# Side-chain swaps in a nanobody against a MaoC-like domain-containing protein

Target, a MaoC-like domain-containing protein from Chloroflexota: MGFNSFSVGHEFGPYEVSIDQKASEMYSKAIINRDLENHSPFAIVSTSFGKLLADVDLEDGAIHLNQSISWVKEINEKEMIYAKPIIDSKTERRNNVFIKIRVEYCDKSNKKLGESISTILINLDGE

Starting nanobody, numbered sequentially along the chain: QVKLEESGGGLVQAGRSLRLSCAASEHFLRLAFIGWFRQAPGKERESVAVIEILAVRISYADSVKGRFTISRDNAKKTLYLQMNSLKPEDTAVYYCAALPLSNLGEWSWGQGTQVTVSS

In silico complex, binder last:
């Protein structure tokens, strides 16, 4: 099922995610002319989204329009993180659907570490 | 693994343009990165232009800024590199490469396409 088939408020996961040192290095090496931190905050977001996409039949032609991320505290490299995605909103304009997917990141004690919001555009033409 | 297939290379005079294409086997949203790399004879492979998919961010090597433009067609799963104002130093094998979300530890590479810029 693609993203558009889920109702607003639908919850996915939780997914267990961790920072893989090799994956973090490969992610950081791909970023041209950028100062690198201990790890890229988008490595966690990318790993979480990869697990979500294993459970979703992504619509053909879907486009990632926007990404925001905020952390309540600095993330430890060895910290176990749980990602909790939710369909945050859906807005249809003409033949386009704009879907916001909010992911809450928590530690093993269910304390909030941060969140990300991905905006996906789905064009309904070609059905 | 992501299957990547480049095309559009060739011989071109300095100051002219070429457009490279890369057909991918995966939806771009399943990728962390996709981009163009090049390797000139006797030199190490270098990044040219890269899209960080989830950050919605494009990065260019300093040597190509203002001359090269990366773009994509999500429906066709095709990546493009528009190369304008070509210089002899742009002569290289150009590779399409992607880092899939399913395996952030291993890039997938195309076979490469030769670009030769004559003076």
């Amino acid at each position: 099922m693609g993203f558009n088939s889920f109702s607003v408020g639908h919850e996915f996961g939780p997914y267990e995610v961790s920072i893989d040192q090799k994956a973090s290095e490969m992610y950081s090496k791909a970023i041209i002319n950028r100062d690198l931190e201990n790890h890229s905050p988008f490595a966690i977001v990318s790993t979480s989204f990869g697990k979500l996409l294993a459970d979703v039949d992504l619509e053909d032609g879907a486009i990632h329009l926007n990404q925001s991320i905020s952390w309540v505290k600095e993330i430890n490299e060895k910290e176990m993180i749980y990602a909790k995605p939710i369909i945050d909103s859906k807005t249809e304009r003409r033949n386009n659907v704009f879907i916001k997917i909010r992911v809450e990141y928590c530690d093993k004690s269910n304390k909030k570490l941060g969140e990300s919001i991905s905006t996906i555009l789905i064009n309904l033409d070609g059905e | 693994q992501v299957k990547l297939e480049e095309s559009g290379g060739g011989l071109v005079q300095a100051g002219r343009s070429l457009r490279l294409s890369c057909a991918a086997s995966e939806h771009f949203l399943r990728l962390a990165f996709i981009g163009w790399f090049r390797q000139a004879p006797g030199k190490e492979r270098e990044s040219v232009a890269v899209i960080e998919i989830l950050a919605v961010r494009i990065s260019y090597a300093d040597s190509v800024k203002g001359r090269f433009t990366i773009s994509r067609d999500n429906a066709k799963k095709t990546l493009y590199l528009q190369m304008n104002s070509l210089k002899p130093e742009d002569t290289a094998v150009y590779y399409c490469a992607a880092l899939p979300l399913s395996n952030l530890g291993e890039w997938s590479w195309g076979q490469g396409t030769q670009v030769t810029v004559s003076s």

All structures and binding effects are computed estimates that have not been tested by experiment.

1. The first trial swaps Arg30 to Gly in the binder's CDR1. The arginine lies against target Leu53 and Leu58 and hydrogen-bonds to the backbone of target Leu53 and Val56. Introducing this swap lowers the predicted affinity, and the starting design remains the current lead. Gly30 only grazes Leu53, probably because it has no side chain to cover the leucines or reach the backbone.

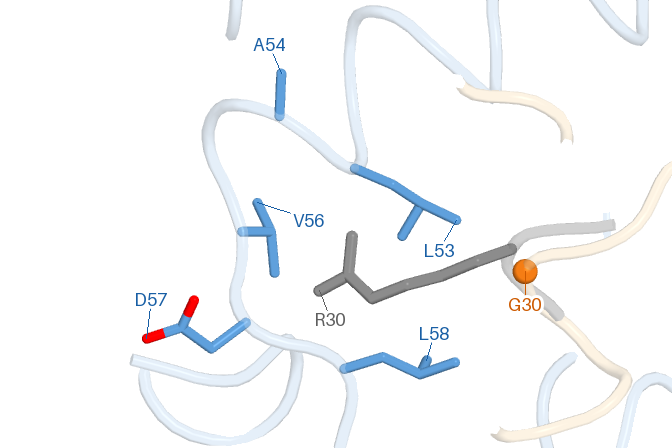
Arg30 to Gly beside target Leu53, Val56 and Leu58, with the old side chain gray, the new one orange and target residues blue. Each close-up shows one of several predicted models, with close polar atoms joined by dashes; the text follows the consensus of the predictions, so the two can differ.

2. Here Leu29 to Trp is examined, at a CDR1 position that contacts target Leu58, Ala62, His64 and Ile120. Modeled binding is diminished, and the swap is dropped. The indole reaches further, to target Phe3, Phe49, Ile101 and Ser118, but binder His27 and Arg30 lose their hydrogen bonds to the backbone of target Glu59 and Leu53, respectively. The added bulk may unseat the surrounding loop.

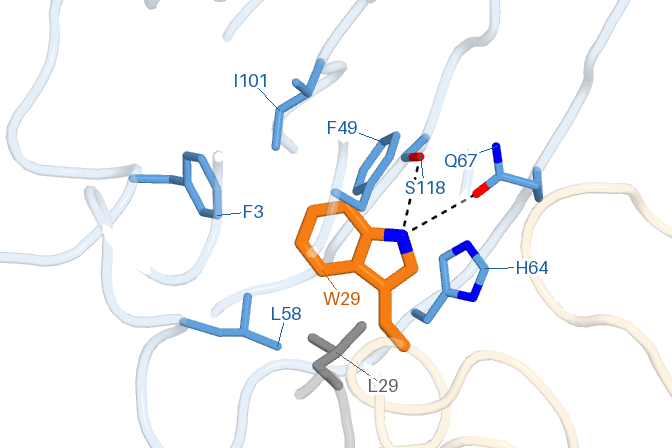
Leu29 to Trp among target Phe3, Phe49, Leu58 and His64.

3. Leu101 in CDR3 rests on Ser46 and Gly50 of a target helix. With Leu101 to Tyr, the modeled complex seems more loosely bound, so leucine stays. The tyrosine keeps both partners and adds target Phe49 and Leu53, while binder Val56 leaves target Leu65. These contacts do not clearly explain the decline.

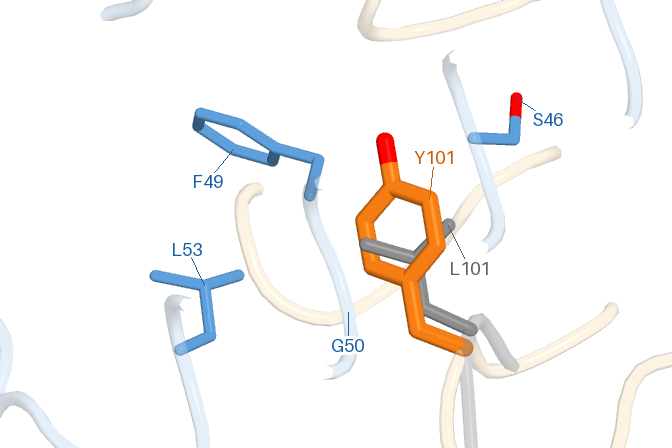
Leu101 to Tyr beside target Ser46, Phe49, Gly50 and Leu53.

4. This trial looks at Leu54 to Met in CDR2, where the leucine sits between target Val45, Ser46 and Phe49 on the helix and His64 on a strand. The prediction is essentially no change in binding, and the current lead stands. Methionine touches the same residues, as might be expected of a nonpolar side chain of similar size.

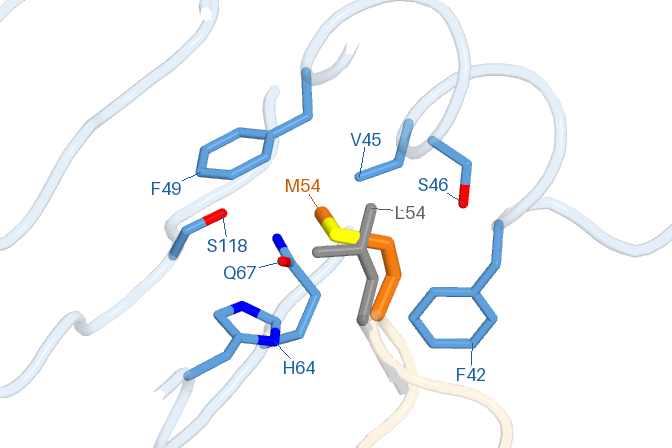
Leu54 to Met among target Val45, Ser46, Phe49 and His64.

5. Leu54 to Trp places an aromatic ring at the same site, between the target helix and His64. As a variant of the current lead, it is predicted to be a stronger binder and becomes the new lead. Trp54 keeps the leucine's partners and takes over target Ile120 from binder Leu29. Fuller occupation of this largely nonpolar site probably outweighs the loss of the hydrogen bond from binder Arg30 to target Val56.

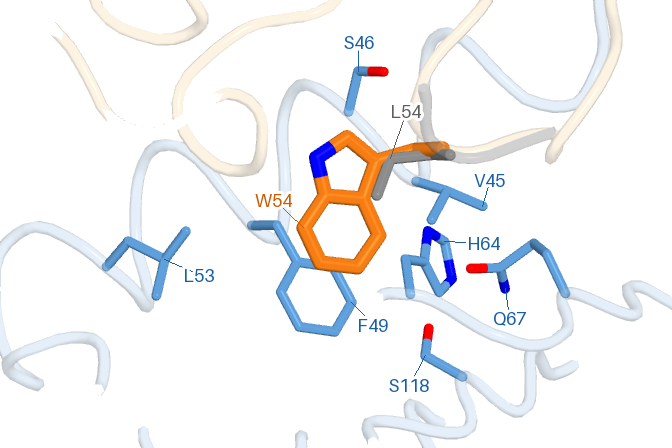
Leu54 to Trp among target Val45, Ser46, Phe49 and His64.

6. Leu104 in CDR3 makes only glancing contact with target Ala23, Met26 and Thr47. Introducing Leu104 to Ser lowers the predicted affinity, and the swap is discarded. The serine has no stable partner, and binder Trp107 loses target Met26. Even a loosely placed nonpolar side chain may help hold CDR3 against this surface.

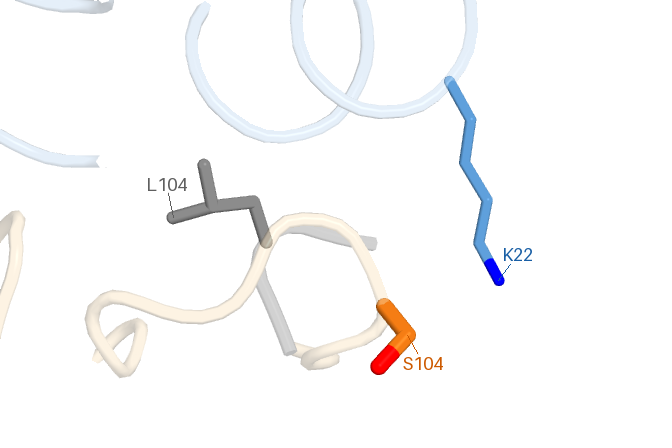
Leu104 to Ser near target Lys22, with the old binder superimposed on the new pose.

7. Here Leu29 to Lys and Leu99 to Met are examined together. Leu29 contacts target Leu58, Ala62 and His64, and Leu99 in CDR3 contacts target Met26. Predicted binding is greatly diminished, and neither swap is kept. The binder cannot be placed reliably, so no new contacts can be read. Burying a lysine's charge is a plausible cause, but the swaps are not tested separately.

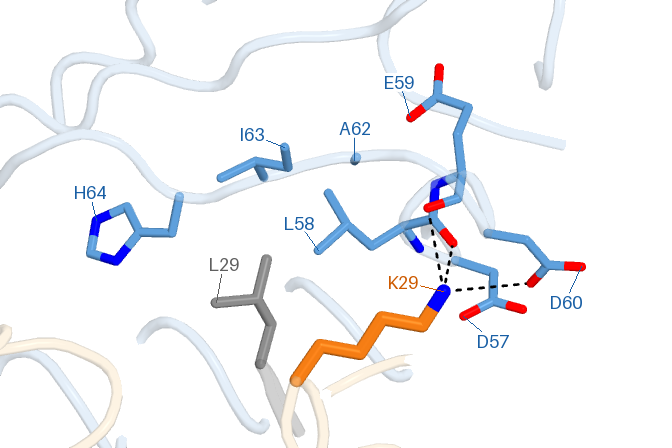
Leu29 to Lys near target Leu58, Ala62 and His64.

8. Arg57 in CDR2 brushes target Ile31, Ser40 and Phe42. With Arg57 to His, the modeled complex seems about as tightly bound, and the current lead is unchanged. The histidine settles against target Arg34, an exchange of peripheral contacts that apparently matters little in this design.

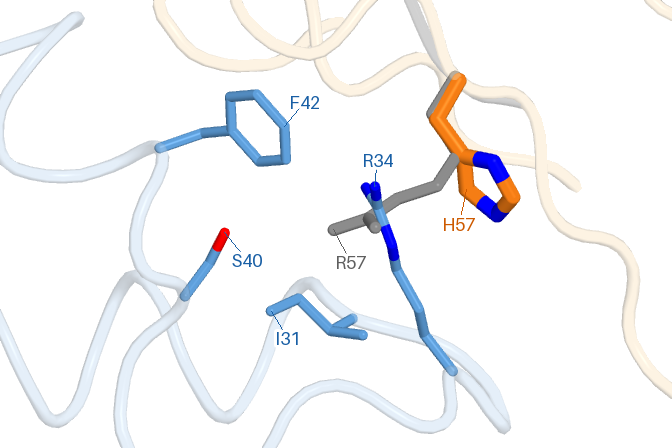
Arg57 to His near target Ile31, Arg34, Ser40 and Phe42.

9. The next trial looks at Trp54 to Ser, replacing the ring that contacts target Val45, Ser46, Phe49, His64 and Ile120. The prediction is reduced binding, and tryptophan is retained. Ser54 hydrogen-bonds to target Ser46 but gives up the ring's packing. A small polar group seems a poor substitute for nonpolar bulk here.

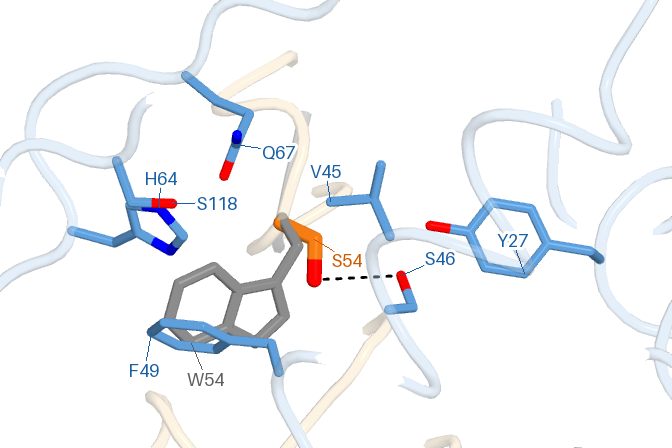
Trp54 to Ser among target Val45, Ser46, Phe49 and His64.

10. His27 in CDR1 lies on target Leu58 and Ala62 and hydrogen-bonds to the backbone of target Glu59 and Ala62. As a variant of the current lead, His27 to Arg is a weaker predicted binder and is set aside. Arginine bonds to the backbone of Leu58 and Glu59 but leaves Ala62, and binder Arg30 loses its hold on target Leu53. Although this target loop is acidic, the compact imidazole appears to fit it better than a long cation.

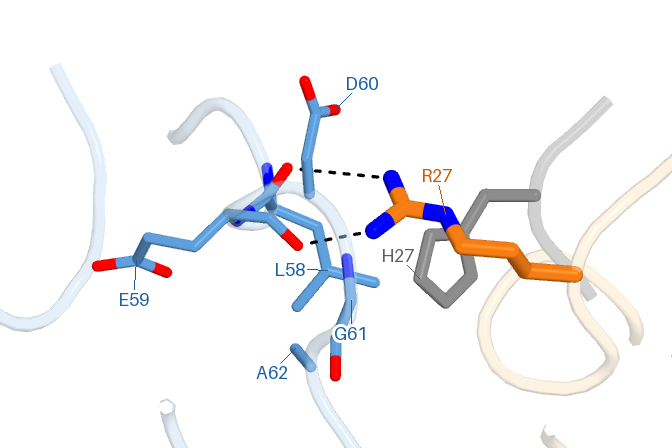
His27 to Arg beside the target loop from Leu58 to Ala62.

11. This trial pairs Leu104 to Phe with Gly105 to Tyr in CDR3. The leucine skims target Ala23, Met26 and Thr47, and the glycine skims target Lys22 and Met26. Introducing both swaps raises the predicted affinity, giving a new lead. Phe104 meets target Ala23 and Tyr27. Tyr105 lies along target Lys22, Ala23 and Met26 and hydrogen-bonds to Asp20 and the Ala23 backbone. Binder Leu99 and Trp107 release Met26, while binder Asp62 gains a hydrogen bond to target Asn33. The rings probably cover this helix more fully, though neither can be credited alone.

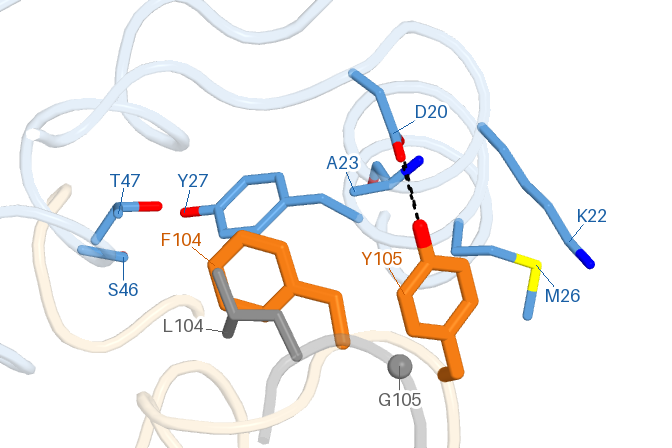
Leu104 to Phe and Gly105 to Tyr near target Asp20, Lys22, Ala23, Met26 and Tyr27.

12. Here Phe33 to Ala is examined, at a CDR1 position that contacts target Tyr27, Ala30 and Ile31. Modeled binding is diminished, so phenylalanine stays. Ala33 scarcely reaches Ala30, and binder Glu52 loses a hydrogen bond to target Ser40. Binder Ala32 and Val50 pick up contacts on the vacated patch but apparently cannot replace the ring.

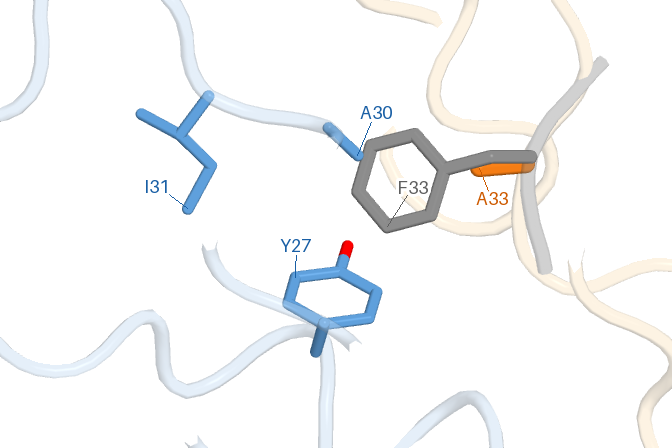
Phe33 to Ala beside target Tyr27, Ala30 and Ile31.

13. Ser59 in CDR2 rests against target Ile32. With Ser59 to Trp, the modeled complex seems about as tightly bound, and the swap is not adopted. The indole spans target Ile31 and Ile32, so there appears to be room for a large side chain but little benefit from it.

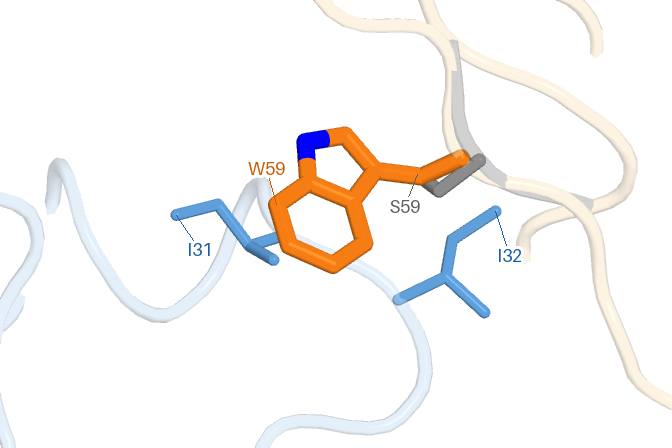
Ser59 to Trp beside target Ile31 and Ile32.

14. This trial looks at Trp54 to Leu, returning to the starting residue where the ring contacts target Val45, Ser46, Phe49, His64 and Ile120. The prediction is reduced binding, and Trp54 remains. Leucine falls short of Ile120, and binder Ile53 and Val56 lose their hydrogen bond and packing, respectively, with target His64. The larger ring may both fill the site and steady CDR2 against the strand.

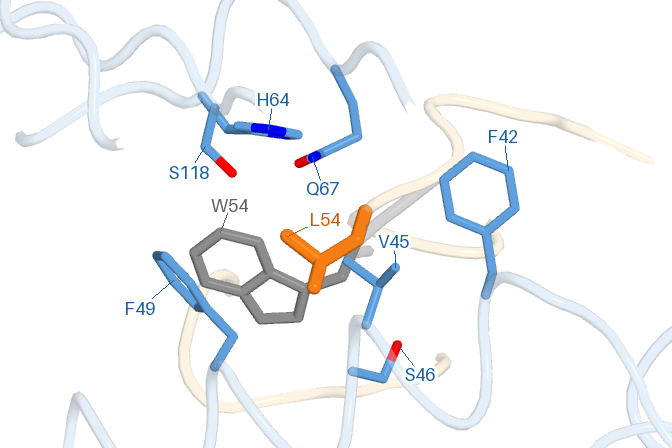
Trp54 to Leu among target Val45, Ser46, Phe49 and His64.

15. Arg57 to His is tried again, now with Phe104 and Tyr105 present and the arginine close to the positively charged target Arg34. This variant is predicted to be a stronger binder and becomes the current lead. His57 only grazes target Ile31. Elsewhere, binder Phe104 gains target Ile19 and binder Tyr105 loses its bond to target Asp20. Relief of charge repulsion is a likely reason, and would fit trial 8, where the arginine shows no such close approach and the swap is neutral.

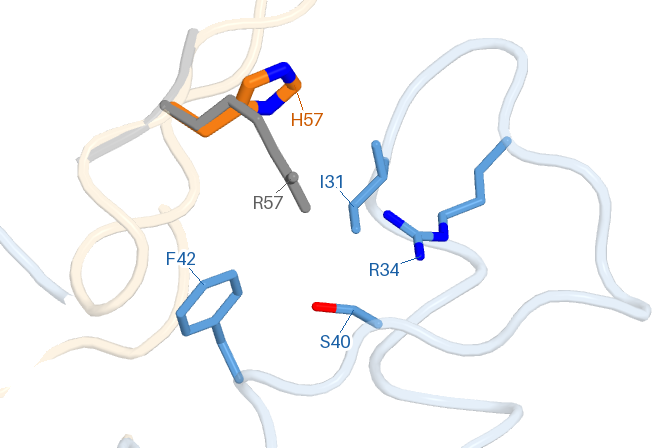
Arg57 to His near target Ile31, Arg34, Ser40 and Phe42.

16. Val50 in CDR2 contacts target Ile32. Introducing Val50 to Tyr sharply lowers the predicted affinity, and valine is kept. The tyrosine touches target Ala30, Ile31 and Ile32 and hydrogen-bonds to the Ile32 backbone. However, binder Ser59 loses all contact with Ile32, and binder Glu52 leaves Ile31. The ring probably crowds out its neighbors.

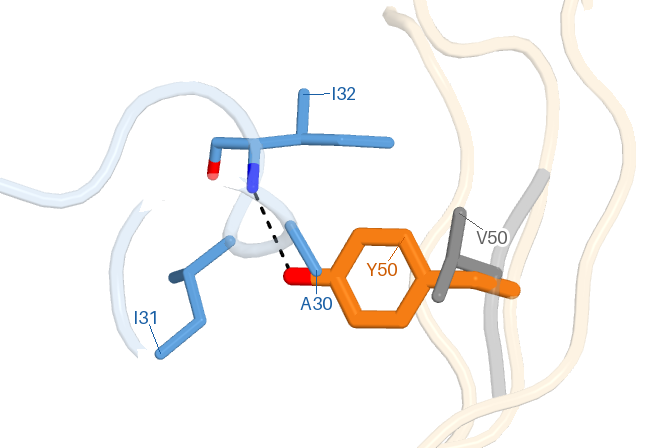
Val50 to Tyr beside target Ala30, Ile31 and Ile32.

17. Here Ser59 to Asp is examined. In the current lead, the serine both touches target Ile32 and hydrogen-bonds to its backbone. Modeled binding is diminished, and the swap is dropped. Aspartate keeps the contact but not the bond, and its charge may be poorly suited to the neighboring isoleucine.

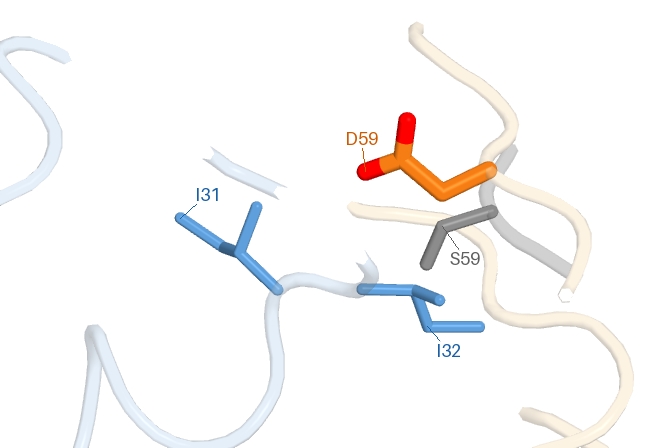
Ser59 to Asp beside target Ile31 and Ile32.

18. Ser59 to Gly removes the side chain that contacts and hydrogen-bonds to target Ile32. With this swap, the modeled complex seems more loosely bound, so serine stays. Glycine hardly reaches Ile32, and binder Tyr105 loses target Met26 and its bond to Ala23 while regaining the bond to Asp20. Given the neutral result with tryptophan, position 59 seems to need an uncharged side chain in contact with Ile32.

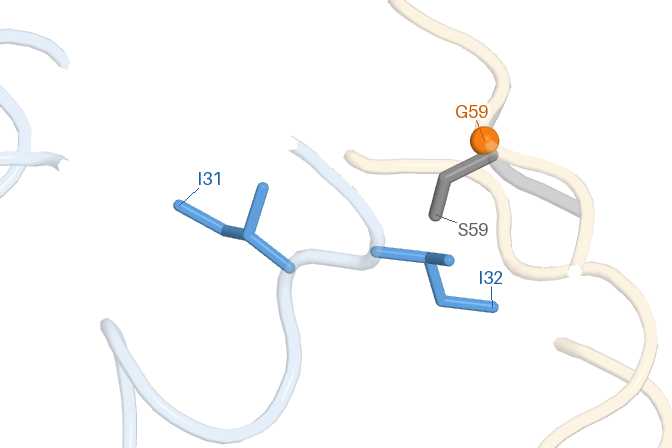
Ser59 to Gly beside target Ile31 and Ile32.

The best design overall is the lead from trial 15, which carries Leu54 to Trp, Arg57 to His, Leu104 to Phe and Gly105 to Tyr. It is predicted to bind far better than the starting nanobody, and its interface is modeled with confidence.

Final nanobody: QVKLEESGGGLVQAGRSLRLSCAASEHFLRLAFIGWFRQAPGKERESVAVIEIWAVHISYADSVKGRFTISRDNAKKTLYLQMNSLKPEDTAVYYCAALPLSNFYEWSWGQGTQVTVSS

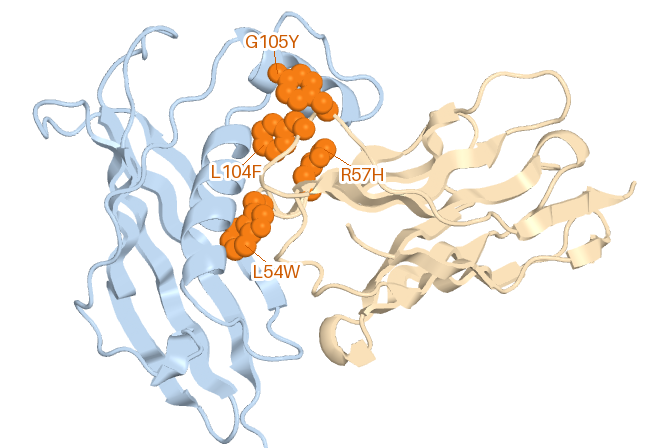
The whole final complex, with the target pale blue, the binder pale orange and the side chains that differ from the start shown as orange spheres.

For this target, the predictions favor a large aromatic residue at binder position 54, filling the site lined by target Val45, Phe49, His64 and Ile120. They also favor aromatic cover of the target helix from Lys22 to Ala30, supplied by Phe33 and the Phe104 and Tyr105 pair. Binder His27 and Arg30 suit the target segment from Leu53 to Ala62, where they hydrogen-bond to the backbone. Leucine is preferred at binder positions 29 and 101, while target Ile32 is well served by a compact Val50 and an uncharged side chain such as Ser59.

The predictions argue against shrinking binder positions 30, 33, 54, 59 or 104, and against a negative charge at 59 or a positive charge close to target Arg34. They also disfavor the bulky rings tried at 29, 101 and especially 50, each of which touches more of the target yet weakens modeled binding.